The target is an HNH endonuclease from Bacilli, or possibly a single domain of it. The site is an exposed β-strand and the helices beside it, a surface that mixes hydrophobic side chains with many lysines and arginines.

Target sequence: MAAPRKHIRILKTKEIEGMDMLWKTGTATREQMEREYNIKGDRLKKLCHSGYLEERTGKIVLGEKGIEKFKKEGKEYQYKTGINNAKHDIRLSEKYISLPKETRETWKTEKQLHSEAQKNPKYDDFKKRIVESHPQGKFQPTPDGAVYSEAHGGYIAIEVTTRNYKEIDIQQKQEFAKTFLSGYEQL

Starting sequence of the 63-residue minibinder: QKIKLEAENEAKVRGFRRFVERLAAEHAEDDDPDNDVIVLVDEDVTQADLADDEAELRRLLRR

Co-folded model of the target and the binder:
């Protein structure tokens, strides 16, 4: 008979908020999780052991049990993170943390932006414009995320750029924001 | 809300829900959001599990 697994049945609301950030941004450092959500030390280890969180090479991601919890609750559009994307995700998480909590609640992931754009009547013309102006490039026009801005009267894109970003890649993201959103913020 | 209960089987947790409601009322004047918790009760929970949850809730909310 296998030993019982440790189970967590009581979560602090701040811990759920930290898991929600990871659903939206992919990856955070231990420092970000401690600073914003008070997830540290033995509690962090317990959340990782239970499967709510997972630590990969010194970085924190949402664990399988956390993903299952949110899916049961009807969450969609989990931010897709890759093994080599931690630096990108950490900058996105820092932006997320910089926002008021009310603004964080409006956050749309890349996946959600993509899904909504595909349903928009402007999408076919948008795609044609990108393909025609970037015939040798990959079609990757969706920003990392977006939040509602009262100052702009609509959603603004949030895009983290890395040193490997070409100007043509950035232009696709800017054109997306121009077509479907109300603003664009490059980090 | 100070203490939120999310249960898959309401009949199974009726007594526990009354305990949670009493405990939440005892701490109603505590506005520190760091003390807000959610209790997750799966369909396969046992009465022993619920007793453990009661003890853990009291520990988490002690000032």
């Amino acid at each position: 008979m296998a030993a019982p697994r440790k189970h967590i049945r009581i979560l602090k609301t701040k811990e759920i908020e930290g898991m929600d950030m990871l659903w939206k941004t992919g990856t955070a450092t231990r420092e970000q999780m401690e600073r914003e959500y008070n997830i540290k030390g033995d509690r962090l280890k317990k959340l990782c052991h239970s499967g709510y969180l997972e630590e990969r090479t010194g970085k924190i991601v949402l664990g399988e049990k956390g993903i299952e919890k949110f899916k049961k609750e009807g969450k969609e559009y989990q931010y897709k993170t890759g093994i080599n994307n931690a630096k990108h995700d950490i900058r996105l998480s820092e932006k997320y943390i910089s926002l008021p909590k009310e603004t964080r609640e409006t956050w749309k992931t890349e996946k959600q932006l993509h899904s909504e754009a595909q349903k928009n009547p402007k999408y076919d013309d948008f795609k044609k414009r990108i393909v025609e102006s970037h015939p040798q490039g990959k079609f990757q026009p969706t920003p990392d995320g977006a939040v509602y801005s009262e100052a702009h009267g609509g959603y603004i894109a949030i895009e983290v750029t890395t040193r490997n970003y070409k100007e043509i890649d950035i232009q696709q993201k800017q054109e997306f924001a121009k077509t479907f959103l109300s603003g664009y913020e490059q980090l | 809300q100070k203490i939120k209960l999310e249960a898959e089987n309401e009949a199974k947790v009726r007594g526990f829900r009354r305990f949670v409601e009493r405990l939440a009322a005892e701490h109603a004047e505590d506005d520190d959001p760091d003390n807000d918790v959610i209790v997750l009760v799966d369909e396969d929970v046992t009465q022993a599990d619920l007793a453990d949850d009661e003890a853990e809730l009291r520990r988490l909310l002690r000032r």

All the complexes here are models, and every binding outcome is predicted from them rather than measured.

In the starting model, the binder's second strand pairs with the target's strand. Binder residues Asp36, Ile38 and Leu40 make main-chain hydrogen bonds with target Thr13, Leu11 and Arg9, respectively. The binder's second helix lies over target Arg9 and Ile10, and acidic residues in its loops reach target Lys14 and Lys72. All mutations are in the binder, and each mutant is compared with its parent sequence, the best design up to that point.

## Mutant 1: Ile38→Trp and Leu40→Glu

Introducing Ile38→Trp and Leu40→Glu into the binder decreases its predicted affinity for the target. Both positions lie on the pairing strand, where Ile38 rests against target Ile16, and Leu40 against target Leu11 and Lys69. The mutant cannot be placed reliably on the target, so its contacts are unknown. Tryptophan may be too bulky here, and glutamate would put a charge next to a leucine, but either mutation could account for the loss. Neither is kept.

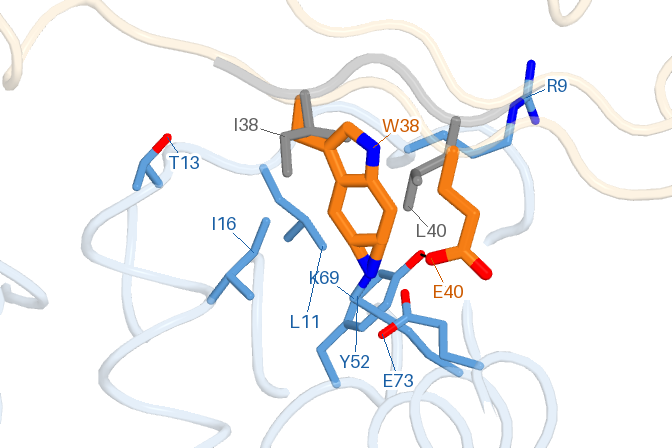
Ile38→Trp and Leu40→Glu are shown with old side chains in gray, new ones in orange and target residues, including Leu11, Ile16 and Lys69, in blue. Here and below, any dashes link polar atoms that lie close in one sampled model; some don't hold up in repeat predictions, and the text doesn't count them.

## Mutant 2: Asp34→Glu

Incorporating Asp34→Glu is expected to reduce affinity. Asp34 sits in the binder loop leading into the pairing strand, where it lies against target Lys14 and forms a salt bridge with it. With glutamate, no convincing complex emerges. Since the charge is conserved, the extra methylene may spoil the geometry of the ion pair, or the loop may depend on aspartate for its shape. Asp34 stays.

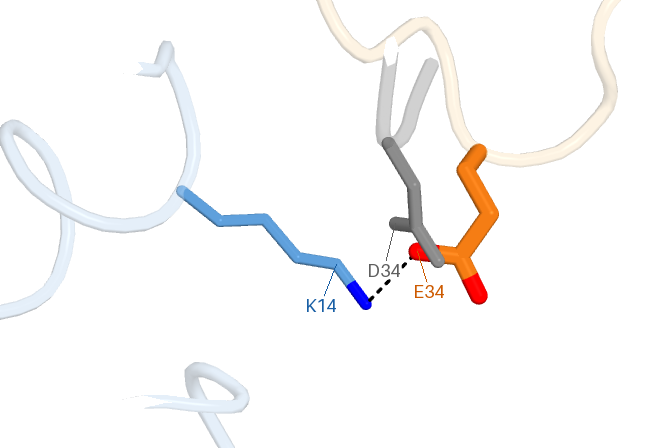
Asp34→Glu is shown beside target Lys14.

## Mutant 3: Glu8→Gln and Glu56→Phe

Against the parent sequence, Glu8→Gln with Glu56→Phe is predicted to make a poorer binder. In the parent, loop residue Glu8 forms a salt bridge with target Lys72, and Glu56 on the second helix touches target Ile10. The mutant's position on the target is uncertain. It gives up two negative charges near a basic surface and adds a large ring beside Ile10, but these effects cannot be separated. Both mutations are dropped.

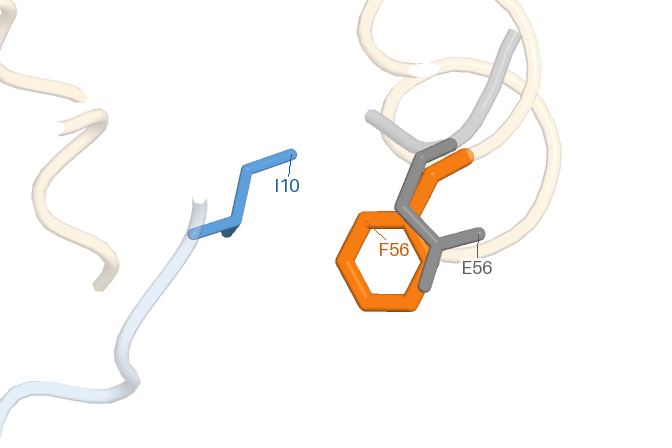
Glu56→Phe is shown with target Ile10.

## Mutant 4: Leu40→Ile and Asp53→Leu

Relative to the parent sequence, the mutant with Leu40→Ile and Asp53→Leu is predicted to bind about the same. Ile40 keeps the main-chain hydrogen bond to target Arg9 and the contact with target Leu11, but no longer reaches target Lys69. On the second helix, Leu53 lies against Arg9, replacing the aspartate's salt bridge with a packing contact.

Elsewhere, binder Val39 loses contact with target Ile10, binder Asp49 loses a hydrogen bond to target Arg9, and binder Arg59 comes near the similarly charged target Lys46. The new packing may offset these losses, or they may all matter little. The parent sequence is retained.

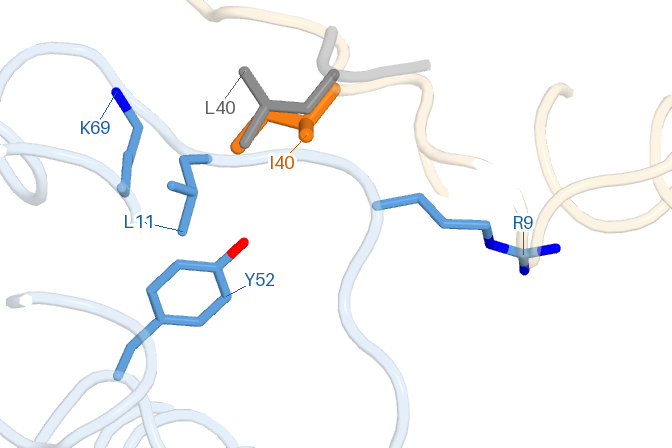
Leu40→Ile is shown among target Arg9, Leu11, Tyr52 and Lys69.

## Mutant 5: Glu6→Tyr and Leu57→Gln

Introducing Glu6→Tyr and Leu57→Gln lowers the computed affinity. Glu6, on the binder's first strand, sits near target Glu73, while Leu57 on the second helix helps cover target Ile10. The mutant yields no dependable model of the complex. Tyrosine should relieve the repulsion between the glutamates, so the cost may come from putting a polar glutamine against Ile10, although losing Glu6 could also hurt. Neither mutation is carried forward.

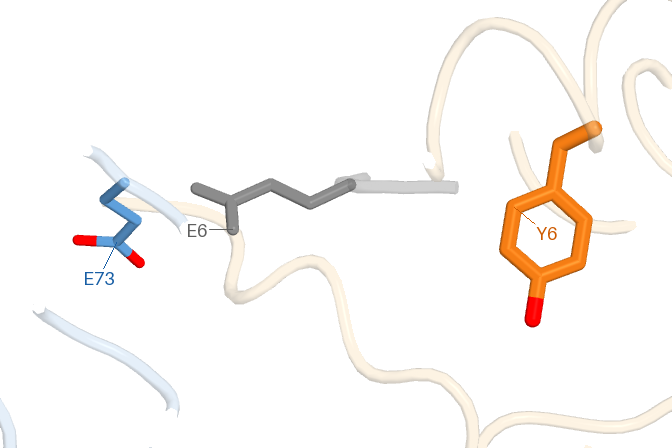
Glu6→Tyr is shown near target Glu73, with the mutant laid onto the parent's pose.

## Mutant 6: Asp36→Asn

Incorporating Asp36→Asn is predicted to weaken binding. Asp36, just before the pairing strand, hydrogen-bonds to target Thr13, partly main chain to main chain. Asparagine is nearly the same size and could in principle do likewise, yet the mutant has no well-defined placement. That suggests the carboxylate matters, either in organizing the loop or in complementing the target's nearby lysines. Asp36 is kept.

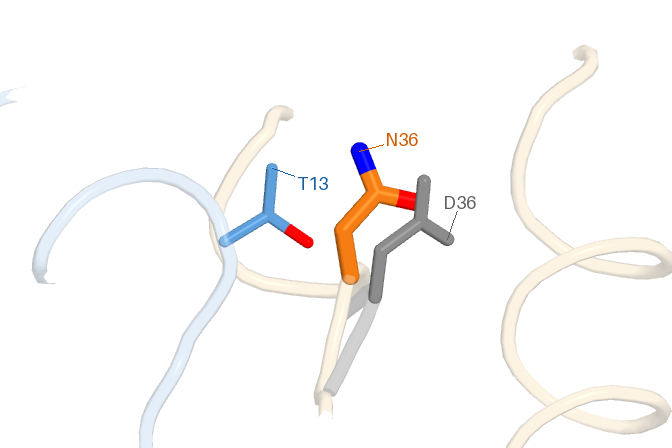
Asp36→Asn is shown next to target Thr13.

## Mutant 7: Ile38→Val

Against the parent sequence, Ile38→Val is predicted to make a better binder. Valine makes the same main-chain hydrogen bond with target Leu11 and touches the same target Ile16, so the contacts do not explain the gain. Both residues are β-branched and suit a strand, and the smaller one may simply fit more easily. Val38 becomes part of the parent sequence.

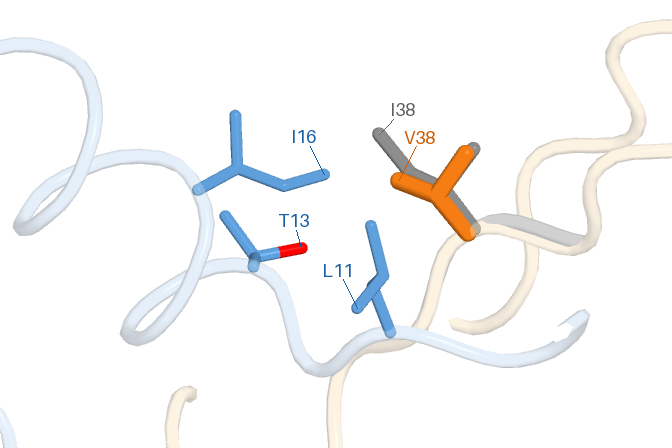
Ile38→Val is shown with target Leu11, Thr13 and Ile16.

## Mutant 8: Leu60→Arg

Relative to the parent sequence, Leu60→Arg is predicted to bind far worse. Leu60, near the end of the second helix, only grazes target Ile10 in this parent, and the mutant cannot be positioned with any certainty. So light a contact hardly explains so large a loss. An added positive charge facing a basic target may be unfavorable in this particular background. The parent sequence is unchanged.

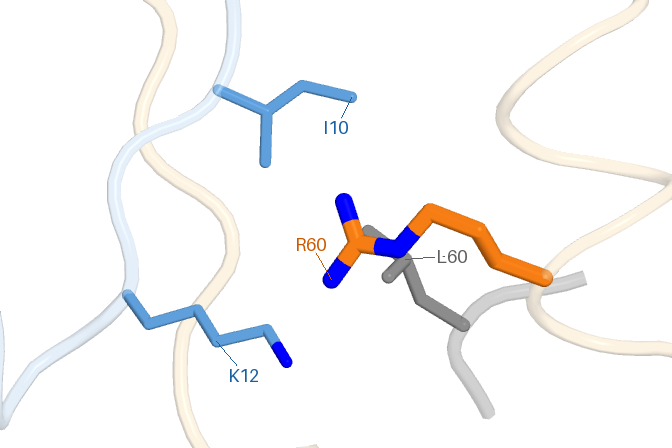
Leu60→Arg is shown with target Ile10 and Lys12.

## Mutant 9: Val37→Leu and Leu40→Val

Introducing Val37→Leu and Leu40→Val sharply decreases predicted affinity. In the parent's pairing strand, Val37 meets target Ile10 and Lys12, while Leu40, on the opposite face, meets target Leu11 and Lys69. There is no trustworthy complex to compare with this. Valine may be too short to fill the space at position 40, but this mutant alone cannot assign the loss to either change. It is set aside.

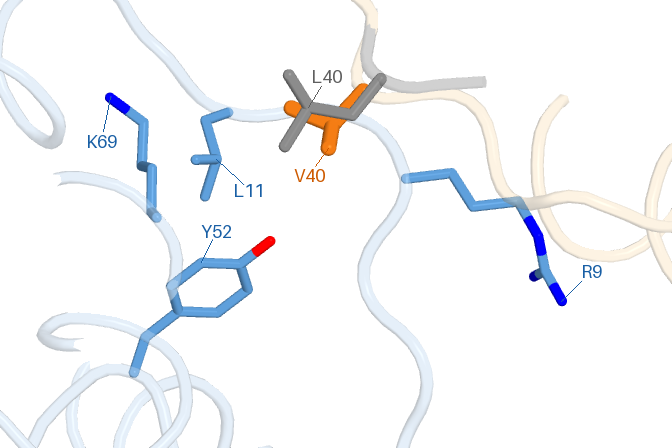
Leu40→Val is shown among target Arg9, Leu11, Tyr52 and Lys69.

## Mutant 10: Glu6→Lys and Glu56→Leu

Incorporating Glu6→Lys and Glu56→Leu is expected to reduce affinity greatly. Locally, both look reasonable: lysine could pair with target Glu73, which Glu6 would repel, and leucine could improve on the contact Glu56 makes with target Ile10. The modelling, however, settles on no clear arrangement. Together the mutations make the binder considerably less negative, which may suit this basic site poorly, though their separate effects are unknown. Both glutamates stay.

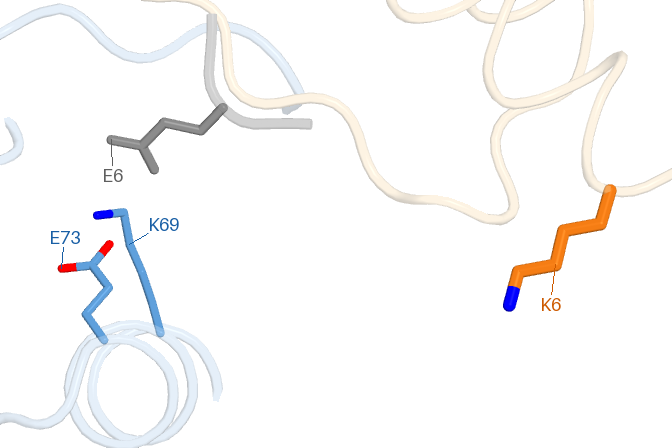
Glu6→Lys is shown near target Lys69 and Glu73, with the mutant laid onto the parent's pose.

## Mutant 11: Asp34→Ser and Asp36→Ala

Against the parent sequence, Asp34→Ser with Asp36→Ala is predicted to make a much poorer binder. Serine cannot reproduce the salt bridge from Asp34 to target Lys14. Alanine could keep the main-chain bond from position 36 to target Thr13, but the model is too uncertain to say. Since conservative changes at each position also lower predicted affinity, this loop seems to favor aspartate at both, and both are retained.

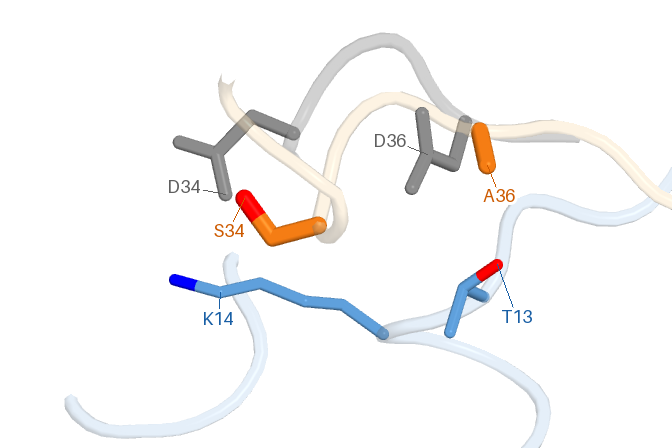
Asp34→Ser and Asp36→Ala are shown with target Thr13 and Lys14.

## Mutant 12: Glu8→Arg and Val37→Leu

Relative to the parent sequence, the mutant with Glu8→Arg and Val37→Leu is predicted to bind better. The salt bridge from Glu8 to target Lys72 is gone, and Arg8 only brushes that lysine, so the ion pair appears dispensable. Leu37 contacts target Ile10 and Lys12 as valine does, perhaps covering them more fully, but the contacts do not show which mutation helps. The result also shifts suspicion in mutant 9 toward Leu40→Val. Arg8 and Leu37 both enter the parent sequence.

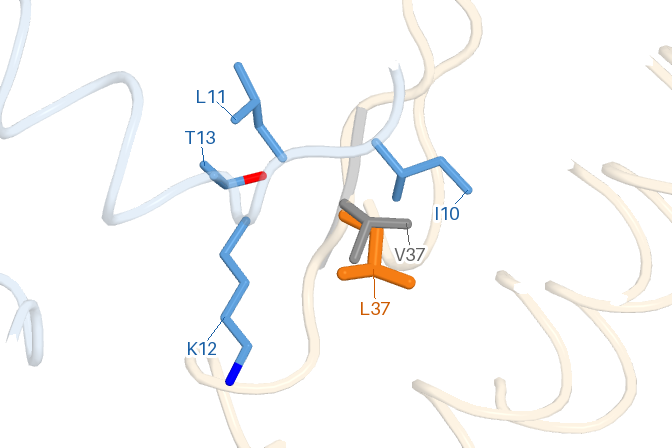
Val37→Leu is shown along target Ile10, Leu11, Lys12 and Thr13.

## Mutant 13: Val38→Met

Introducing Val38→Met greatly decreases the modelled affinity. In the current parent, Val38 nestles against both Thr13 and Ile16 of the target. Methionine keeps the main-chain bond to target Leu11 and the contact with Ile16, but loses Thr13. That is a modest change for so large a drop, and the cost of ordering a long, flexible side chain may contribute. Val38 stays.

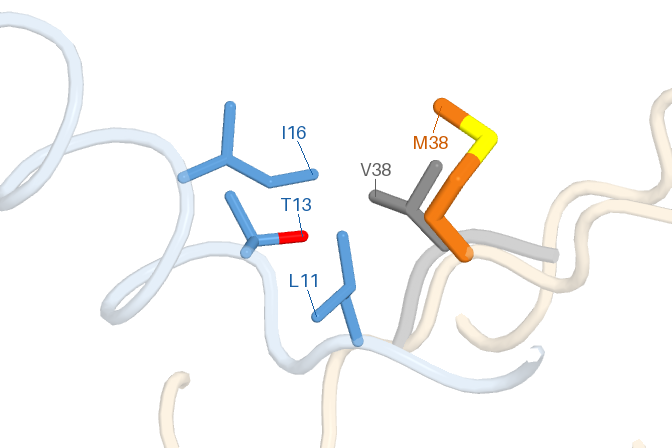
Val38→Met is shown with target Leu11, Thr13 and Ile16.

## Mutant 14: Val38→Lys

Incorporating Val38→Lys is predicted to cut affinity severely. Where valine pairs with target Leu11 and fits against target Thr13 and Ile16, lysine gives no reliable complex at all. It is long and flexible like methionine, and would also bring a charge to a largely nonpolar spot on a basic surface. The parent sequence keeps Val38.

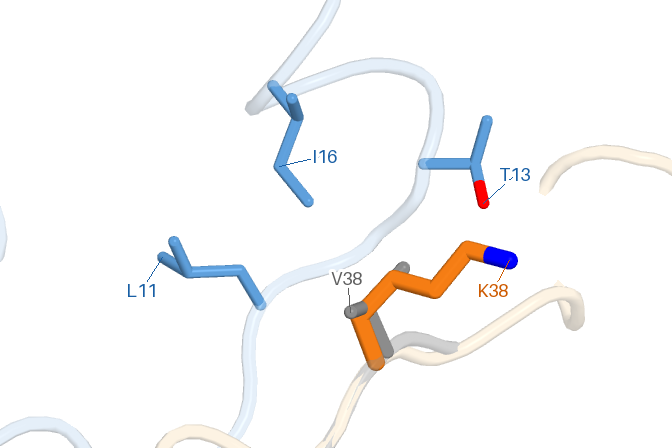
Val38→Lys is shown with target Leu11, Thr13 and Ile16.

## Mutant 15: Asp53→Thr and Leu60→Arg

Against the parent sequence, Asp53→Thr with Leu60→Arg is predicted to make a better binder. On the second helix, position 53 trades its salt bridge with target Arg9 for packing against target Ile8 and Ile10. Arg60 keeps the leucine's contact with Ile10, although it comes close to the like charge of target Arg43.

The interface also shifts along the target's strand. Binder Val41 now touches target Ile8, and binder Asp42 lies against target His7 and makes a main-chain hydrogen bond with it. Meanwhile, binder Val39 leaves target Ile10, and binder Asp49 loses its packing and hydrogen bond with target Arg9.

Because Leu60→Arg alone is strongly unfavorable in mutant 8, Thr53 is the likelier source of the gain, perhaps by allowing the longer strand pairing. It is never tested alone, however, and the parent has changed since that mutant. Both mutations are kept.

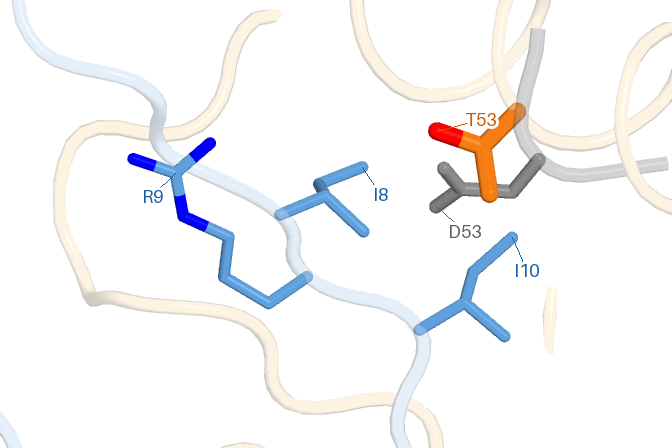
Asp53→Thr is shown with target Ile8, Arg9 and Ile10.

## The final design

Mutant 15 is the best of the series and is predicted to bind far better than the starting design. It carries Glu8→Arg, Val37→Leu, Ile38→Val, Asp53→Thr and Leu60→Arg.

Final sequence: QKIKLEARNEAKVRGFRRFVERLAAEHAEDDDPDNDLVVLVDEDVTQADLADTEAELRRRLRR

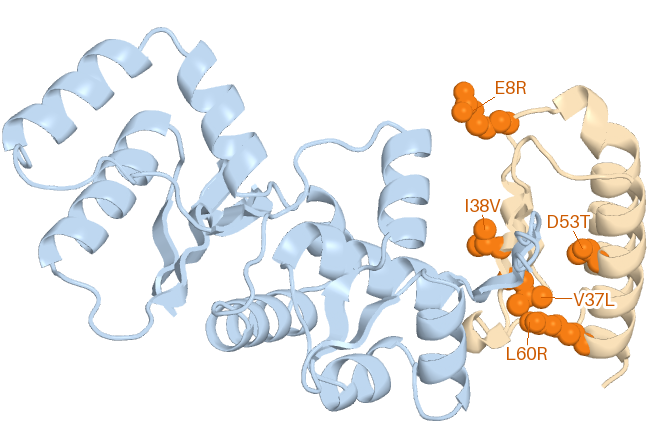
The whole final complex is shown with the target in pale blue, the binder in pale orange and the side chains that differ from the start as orange spheres.

## What this target wants

The predictions favor a binder that pairs with the target's exposed strand, using the main chain of positions 36, 38, 40 and 42 to meet target Thr13, Leu11, Arg9 and His7. Binder position 38 does best with a small β-branched side chain: valine ranks above isoleucine and far above methionine or lysine. Position 40 suits leucine, which reaches target Leu11, Tyr52 and Lys69. Isoleucine seems tolerable there, while valine and glutamate appear only in unfavorable double mutants.

On the strand's other face, the models favor covering target Ile8 and Ile10 with nonpolar surface. Binder Val41, Val45 and Leu50 help cover Ile8, Leu37 and Leu57 help cover Ile10, and Thr53 spans the two. In the binder loop beside target Thr13 and Lys14, aspartate is preferred at positions 34 and 36, and even close substitutes are best avoided.

Charge elsewhere depends on context. The salt bridges from binder positions 8 and 53 can be given up, whereas every mutant that replaces Glu6 or Glu56 fares worse, though always alongside another change. Arginine at binder position 60 is favorable only in the company of Thr53, so the predictions support carrying it as part of that pair and avoiding it alone.